Designing a minibinder against a Cupriavidus transglycosylase SLT domain-containing protein

Target sequence: MRVRLGKLLGAAAIAGMGSVASASDDAELAQCFAATEIEYQVPSCILRGIHQVESSGSKSTTMVSRPNRNGSRDYGIMQLNDFWIRVFQRNFGITAQQIVQDRCLAIRGAGYVLRYEINRARDFWTGVARYHNPDPVIGYGYVLRVADAARRFGCQIK

Starting binder sequence: MEAEFDYGRLFKLLLAILDDDGNIDPELKRRYKAENPDFAEYLDRFDEDQLRDLKRLKRDFGFDFR

Predicted starting complex, target first:
């Protein structure tokens, strides 16, 4: 895959407004999910499902996880792992702080990771599983949670 | 990285042990475990509800992804 995370329509976060969720925040994030679907050819309803499962649909600009078992952390509302942060920094100059503070950049980064994992697995749902965890029991359990969350965002998953 | 775990092959096997009524076929499961020892433990780790849900998800998802 040769898609770049170069040009982002990231809005600068305005200090003092990050704690207030509003209808304009919902519309802004919906546009970010839709744009990411176009860029990476992954369904926005699945990305929005991942958002729900990973952060309960958080609009936070400060989210960083506690350490995982291997000492790594997950960053931003899409919970992107340190491994991917290092890839983003090395290849695109994107920092952990930017992923945490710029929610649209975080969504775009998740699209990149999901497309990478789908391509590597050569299977859509296996790619979604590997977004979360390499253990197949944990990963396919995650798939079912993501699919369940995605129903309300336009995925026709019965 | 080490040789990747073949999730895609496991996924195919998980769906294949489910019959048309959504029940695990015990004869087919036994055979697939014997033929695929690297996945045998995982074929035991999913229940029928999970497998039905995964099969329905694969069948009914309306996007063409590659």
């Amino acid at each position: 895959m040769r898609v770049r995370l170069g040009k982002l329509l990231g809005a600068a976060a305005i200090a003092g407004m990050g704690s207030v969720a509003s209808a304009s925040d919902d519309a802004e994030l919906a546009q970010c999910f839709a744009a990411t679907e176009i860029e990476y050819q992954v369904p926005s309803c699945i990305l929005r499902g991942i958002h729900q499962v990973e952060s309960s649909g958080s609009k936070s600009t400060t989210m960083v996880s506690r350490p995982n078992r291997n000492g790594s952390r997950d960053y931003g509302i899409m919970q992107l792992n340190d491994f991917w942060i290092r890839v983003f920094q090395r290849n695109f100059g994107i920092t952990a702080q930017q992923i945490v503070q710029d929610r649209c950049l975080a969504i775009r980064g998740a699209g990149y990771v999901l497309r990478y994992e789908i391509n590597r697995a050569r299977d859509f749902w296996t790619g979604v599983a590997r977004y979360h965890n390499p253990d197949p029991v944990i990963g396919y359990g995650y798939v079912l949670r993501v699919a369940d969350a995605a129903r309300r965002f336009g995925c026709q998953i019965k | 990285m080490e040789a990747e775990f073949d999730y895609g092959r496991l996924f195919k096997l998980l769906l294949a042990i489910l019959d048309d009524d959504g029940n695990i076929d015990p004869e087919l499961k036994r055979r697939y475990k014997a033929e695929n020892p690297d996945f045998a433990e995982y074929l035991d780790r999913f229940d029928e509800d999970q497998l039905r849900d995964l099969k329905r998800l694969k069948r009914d998802f309306g996007f063409d992804f590659r």

All structures and binding effects described here are computed predictions, and none has been measured.

Round 1. When K58M is introduced into the starting binder, our first incumbent, predicted binding declines. K58, in the binder's fourth helix, forms a salt bridge with target D123. Methionine is long but uncharged, so losing that pairing is the likely cost, although the variant cannot be placed reliably on the target.

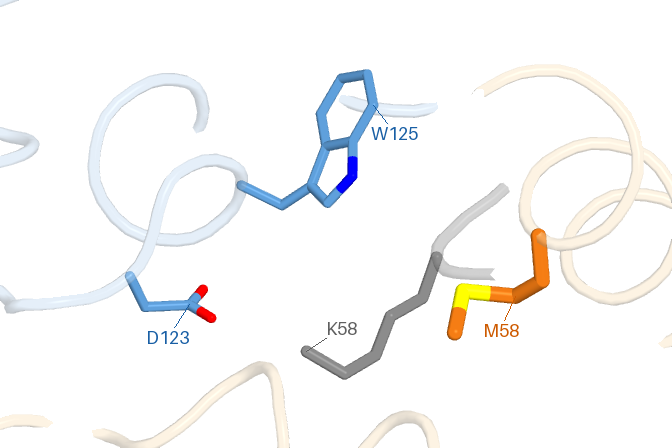
K58M beside target D123 and W125, with the old side chain gray, the new one orange and target residues blue. Only one of the repeated predictions is pictured each time, with dashes for its possible hydrogen bonds; the discussion ignores those that don't recur across predictions.

Round 2. Assuming the binder acquires R45L, the complex is expected to be less stable. R45, in the third helix, rests against target V137. Leucine looks a natural partner for valine but may lack arginine's reach; its own contacts are uncertain.

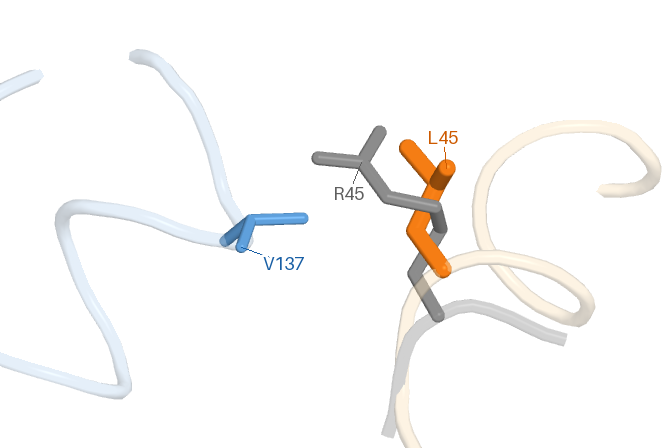
R45L beside target V137.

Round 3. For predicted binding, Q50R/L54S/D60Q is harmful. In the fourth helix, Q50 meets target L144, L54 lies against target Y140 and L144, and D60 only grazes the target's C-terminus. Small, polar serine plausibly gives up hydrophobic packing, but no dependable pose emerges and the swaps cannot be judged separately.

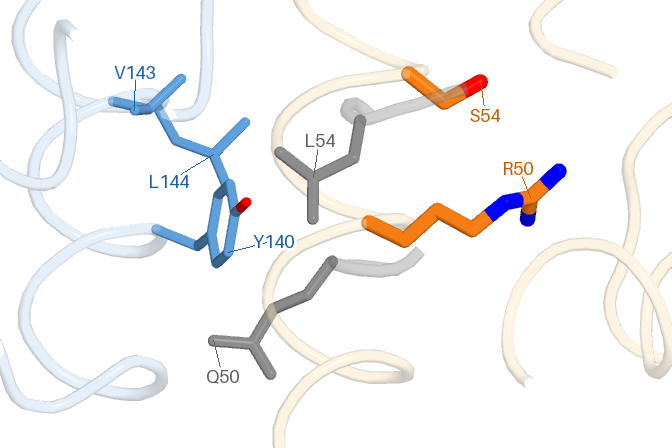
L54S and Q50R, overlaid on the earlier pose, with target Y140, V143 and L144.

Round 4. When F46V enters the incumbent, modelled binding weakens. F46, in the loop before the fourth helix, covers target V137 and Y140. Valine is probably too short to span them, though the variant's placement is unresolved.

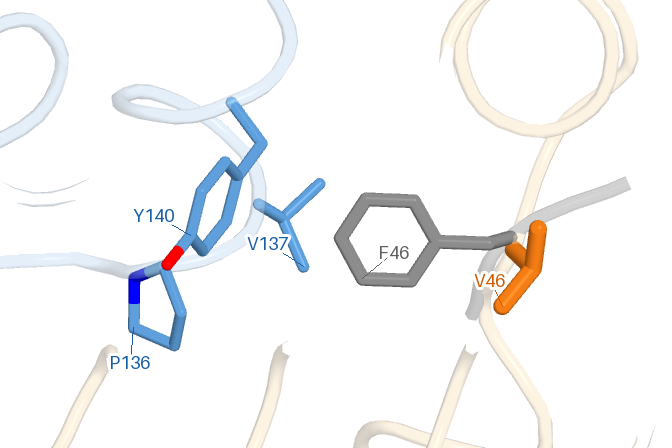
F46V, overlaid on the earlier pose, with target P136, V137 and Y140.

Round 5. If the binder takes on L57K, the predicted complex is less stable, and the starting design remains the incumbent. L57, in the fourth helix, nestles against target W125, A147 and I157. Lysine's position is unclear, but burying a charge in this nonpolar patch would presumably be costly.

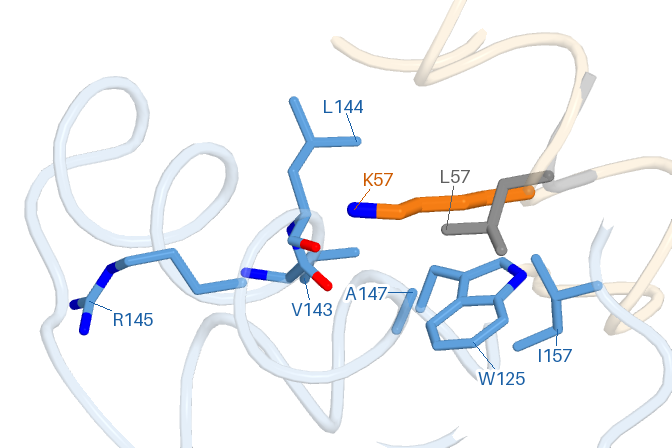
L57K, overlaid on the earlier pose, with target residues including W125, A147 and I157.

Round 6. For predicted binding, R59D is highly beneficial, and the variant becomes the incumbent. Neither side chain at this fourth-helix position keeps a contact with the target, although binder L57 gains a backbone hydrogen bond with target W125. The effect seems indirect: aspartate might ease repulsion within a stretch rich in positive charges.

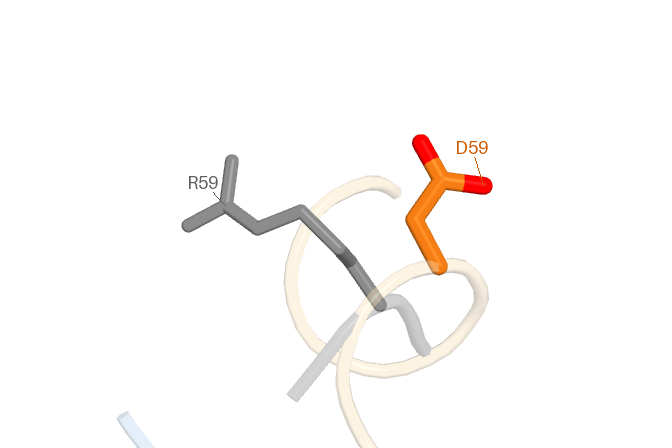
R59D, with no target residue close enough to draw.

Round 7. When Y7F is introduced, predicted binding declines sharply. Y7, in the first helix, sits among target T126, A129, R130, P134, P136 and Y140, and hydrogen bonds to the backbone of target N133, P134 and D135. Phenylalanine lacks only the hydroxyl yet yields no trustworthy pose, suggesting that this group anchors the present arrangement.

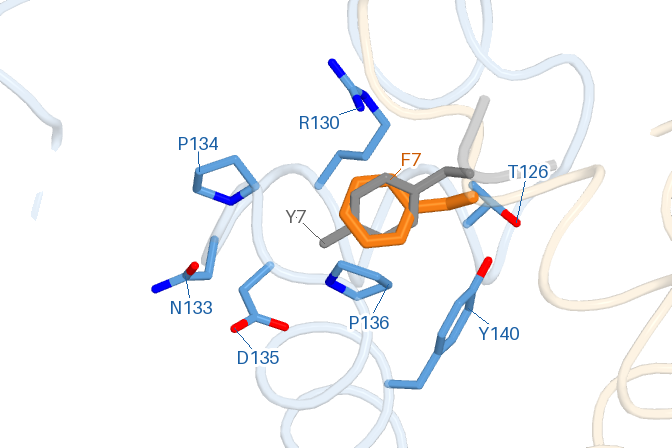
Y7F, overlaid on the earlier pose, with target residues including N133, P134 and D135.

Round 8. Assuming the binder acquires F46Y, the complex is expected to be much less stable. Here a hydroxyl is added to the loop ring that contacts target V137 and Y140. The new geometry is uncertain, but with F46V in mind we can infer a preference for phenylalanine's size and nonpolar edge.

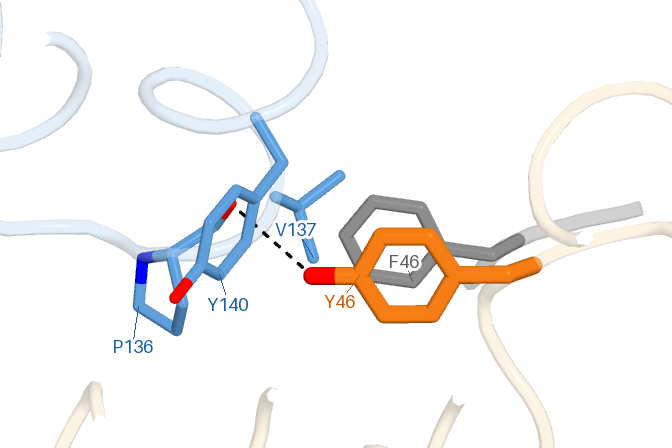
F46Y beside target P136, V137 and Y140.

Round 9. For modelled binding, E4D/F46L/F65S is very harmful. These are all loop positions: E4 forms salt bridges with target R120 and R130, F46 covers target V137 and Y140, and F65 touches target P43 and F124. The shorter acid or either missing ring could matter, and no reliable pose helps us choose.

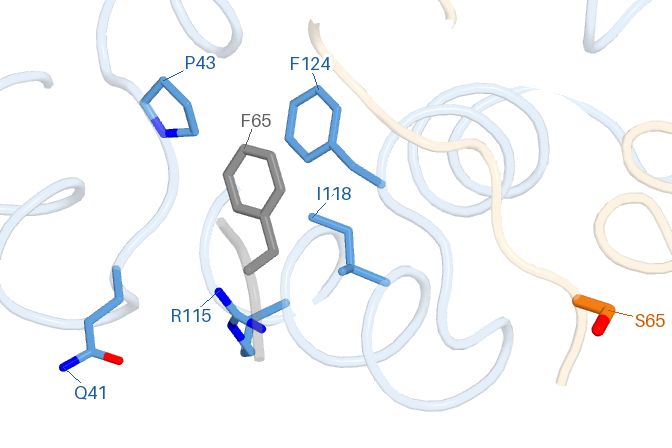
F65S, overlaid on the earlier pose, with target residues including P43, I118 and F124.

Round 10. When D6T/D53R/F63Y enters the incumbent, predicted binding improves, and all three swaps carry forward. In the fourth helix, D53 only brushes target L144, whereas R53 lies against it and forms a salt bridge with target D148. In the loops, Y63 keeps phenylalanine's contact with target P43, position 6 has no lasting partner before or after, and F5 loses target P136. Offering an acidic neighbour a positive charge is an attractive explanation, but D53R is not tested alone.

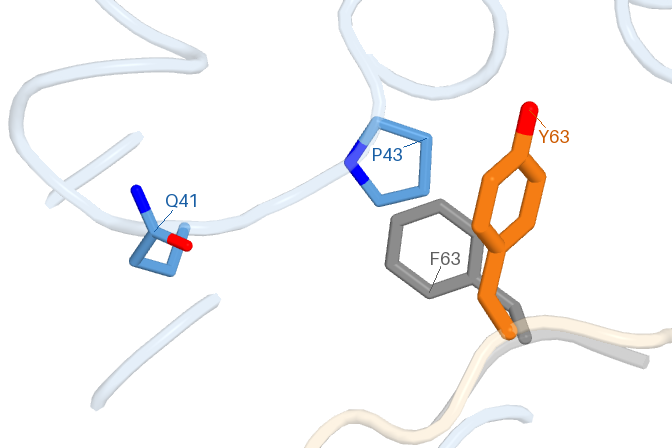
F63Y beside target Q41 and P43.

Round 11. Should the binder acquire R45F/F61V, the modelled complex is far less stable. R45 leans on target V137, while F61, in the fourth helix, contacts target F124, W125 and I157. The variant has no credible placement. Valine may underfill that aromatic patch, but replacing R45 is already costly in round 2, so either swap could contribute.

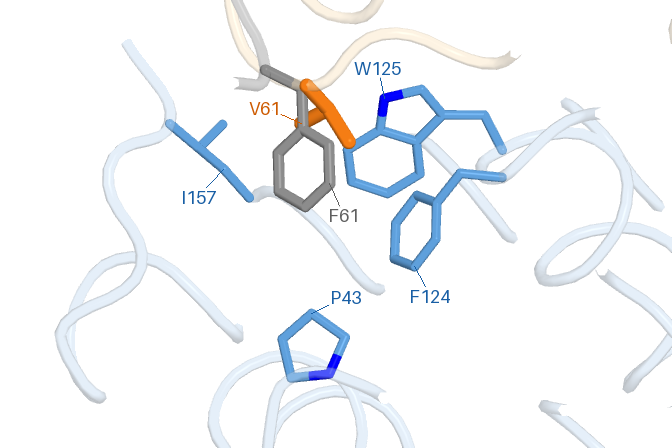
F61V, overlaid on the earlier pose, with target P43, F124, W125 and I157.

Round 12. For predicted binding, E4P/Y42V is beneficial, and both swaps are kept. By now loop residue E4 has no persistent target contact, and proline makes none either. In the third helix, Y42 touches target P136 and V137, while V42 retains only P136. The binder shifts: F5 gains packing with target P136 and Y140 and a backbone hydrogen bond with target R130, while Y7 stops packing against target T126, A129 and R130. A stiffer loop, a smaller side chain or both may permit this reseating.

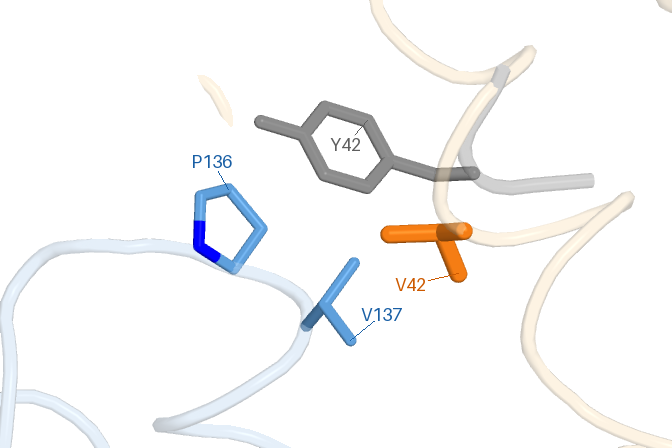
Y42V beside target P136 and V137, with the old binder overlaid on the new pose.

Round 13. When Q50D/D60A is introduced into the fourth helix, predicted binding falls steeply. Position 50 trades target L144 for packing and a backbone hydrogen bond with target Y140, and position 60 loses a faint contact with target I157. As the pose moves, binder Y7 recovers some earlier contacts but loses its backbone bond with target Y140, and F5 gives up its bond with target R130 and its packing on Y140. The gains apparently fail to cover the losses.

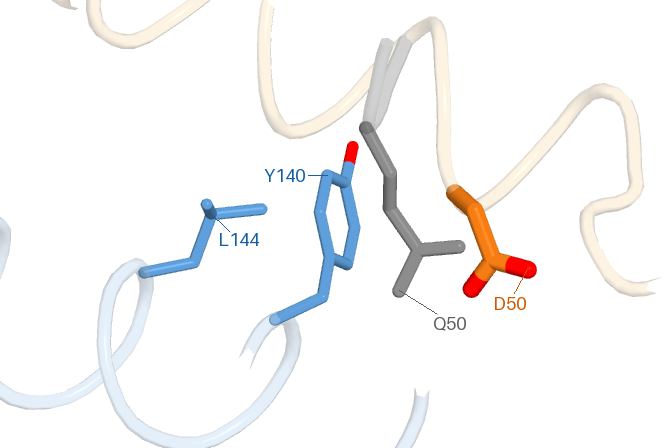
Q50D beside target Y140 and L144.

Round 14. Assuming the first helix acquires Y7F/R9V, the complex is predicted to be less stable. Y7 now rests on target W125 and Y140, with backbone hydrogen bonds to target T126 and Y140. In a shifted pose, F7 keeps the Y140 interactions and packs among target T126, R130 and P134 through P136, losing W125 and the T126 bond. Binder L10 and F11 gain packing, but F5 loses its hold, which may explain the decline. Position 9 has no stable target contact either way, though valine could weaken the helix.

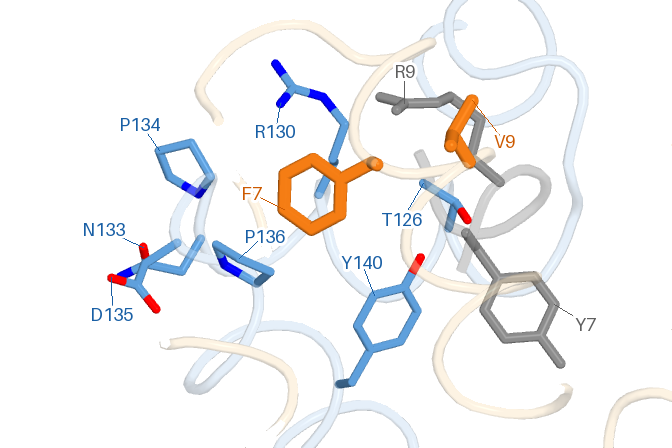
Y7F and R9V with target residues including T126, P136 and Y140, the old binder overlaid on the new pose.

Round 15. For computed binding, F5L/Q50D is very harmful. Loop residue F5 engages target R130, P136 and Y140, whereas leucine merely skims P136. D50 keeps the contact with target L144, but the binder moves, with T6 leaving target D123 and Y7 leaving target W125. The lost ring may matter, yet Q50D also features in round 13 and could share the blame.

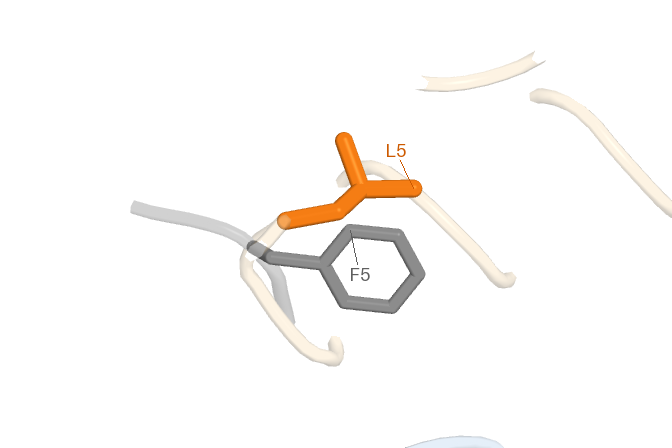
F5L, with the old binder overlaid on the new pose and no target residue close enough to draw.

Round 16. When F46M/F65D enters the incumbent, predicted binding drops greatly, and the swaps are discarded. F46 spans target V137, Y140 and G141, while methionine reaches only Y140. F65, in the C-terminal loop, lies against target I118, R122, D123 and F124, while aspartate finds no regular partner. Lost aromatic packing is the likely cause, though we cannot divide it between the sites.

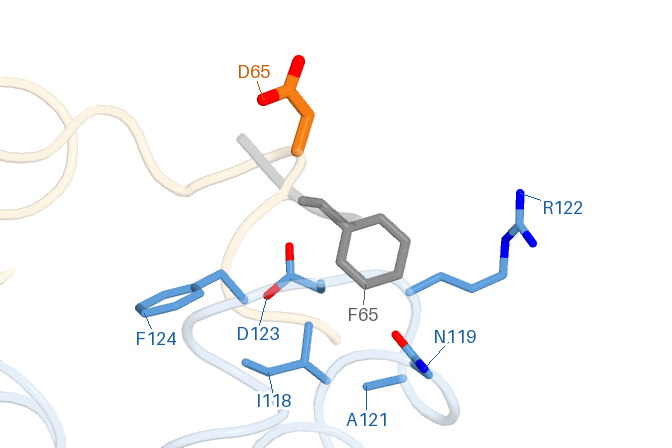
F65D with target residues including I118, R122, D123 and F124.

The best design is the incumbent from round 12. It carries E4P/D6T/Y42V/D53R/R59D/F63Y, has a confidently modelled interface, and is predicted to bind far better than the start.

Final sequence: MEAPFTYGRLFKLLLAILDDDGNIDPELKRRYKAENPDFAEVLDRFDEDQLRRLKRLKDDFGYDFR

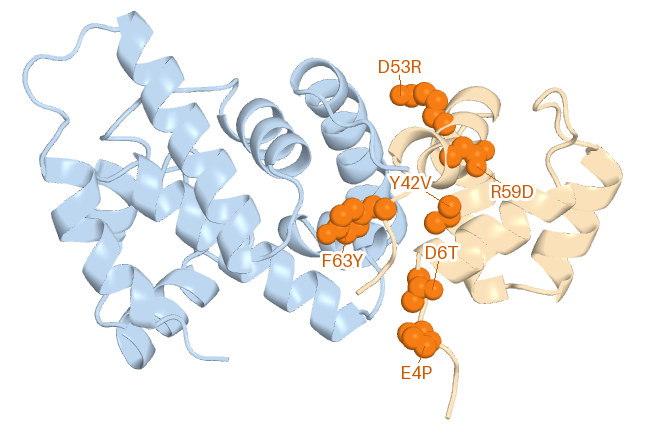
The whole final complex, with the target pale blue, the binder pale orange and side chains that differ from the start as orange spheres.

What does this target want? The predictions favor well-fitted aromatic and aliphatic side chains. Binder F5 and F46 cover the target surface around P136, V137 and Y140, with L54 continuing onto target L144. Binder L57 and F61 meet target W125, while Y63 and F65 flank target F124. Single swaps support phenylalanine at binder position 46, leucine at 57 and tyrosine at 7, although these tests precede the change of pose. Support for F5, L54, F61 and F65 rests on contacts and combined swaps.

Around this core, the predictions favor keeping binder R45 and K58 and placing aspartate at 59, a large gain made without direct contact. More tentatively, they favor Q50 and R53 beside target L144, though the salt bridge from R53 is absent in the final pose, and P4 together with V42. They argue against shrinking the core hydrophobic side chains, putting a positive charge at 57, adding a hydroxyl at 46 or removing the one at 7, and, less certainly, against aspartate at 50 or 65.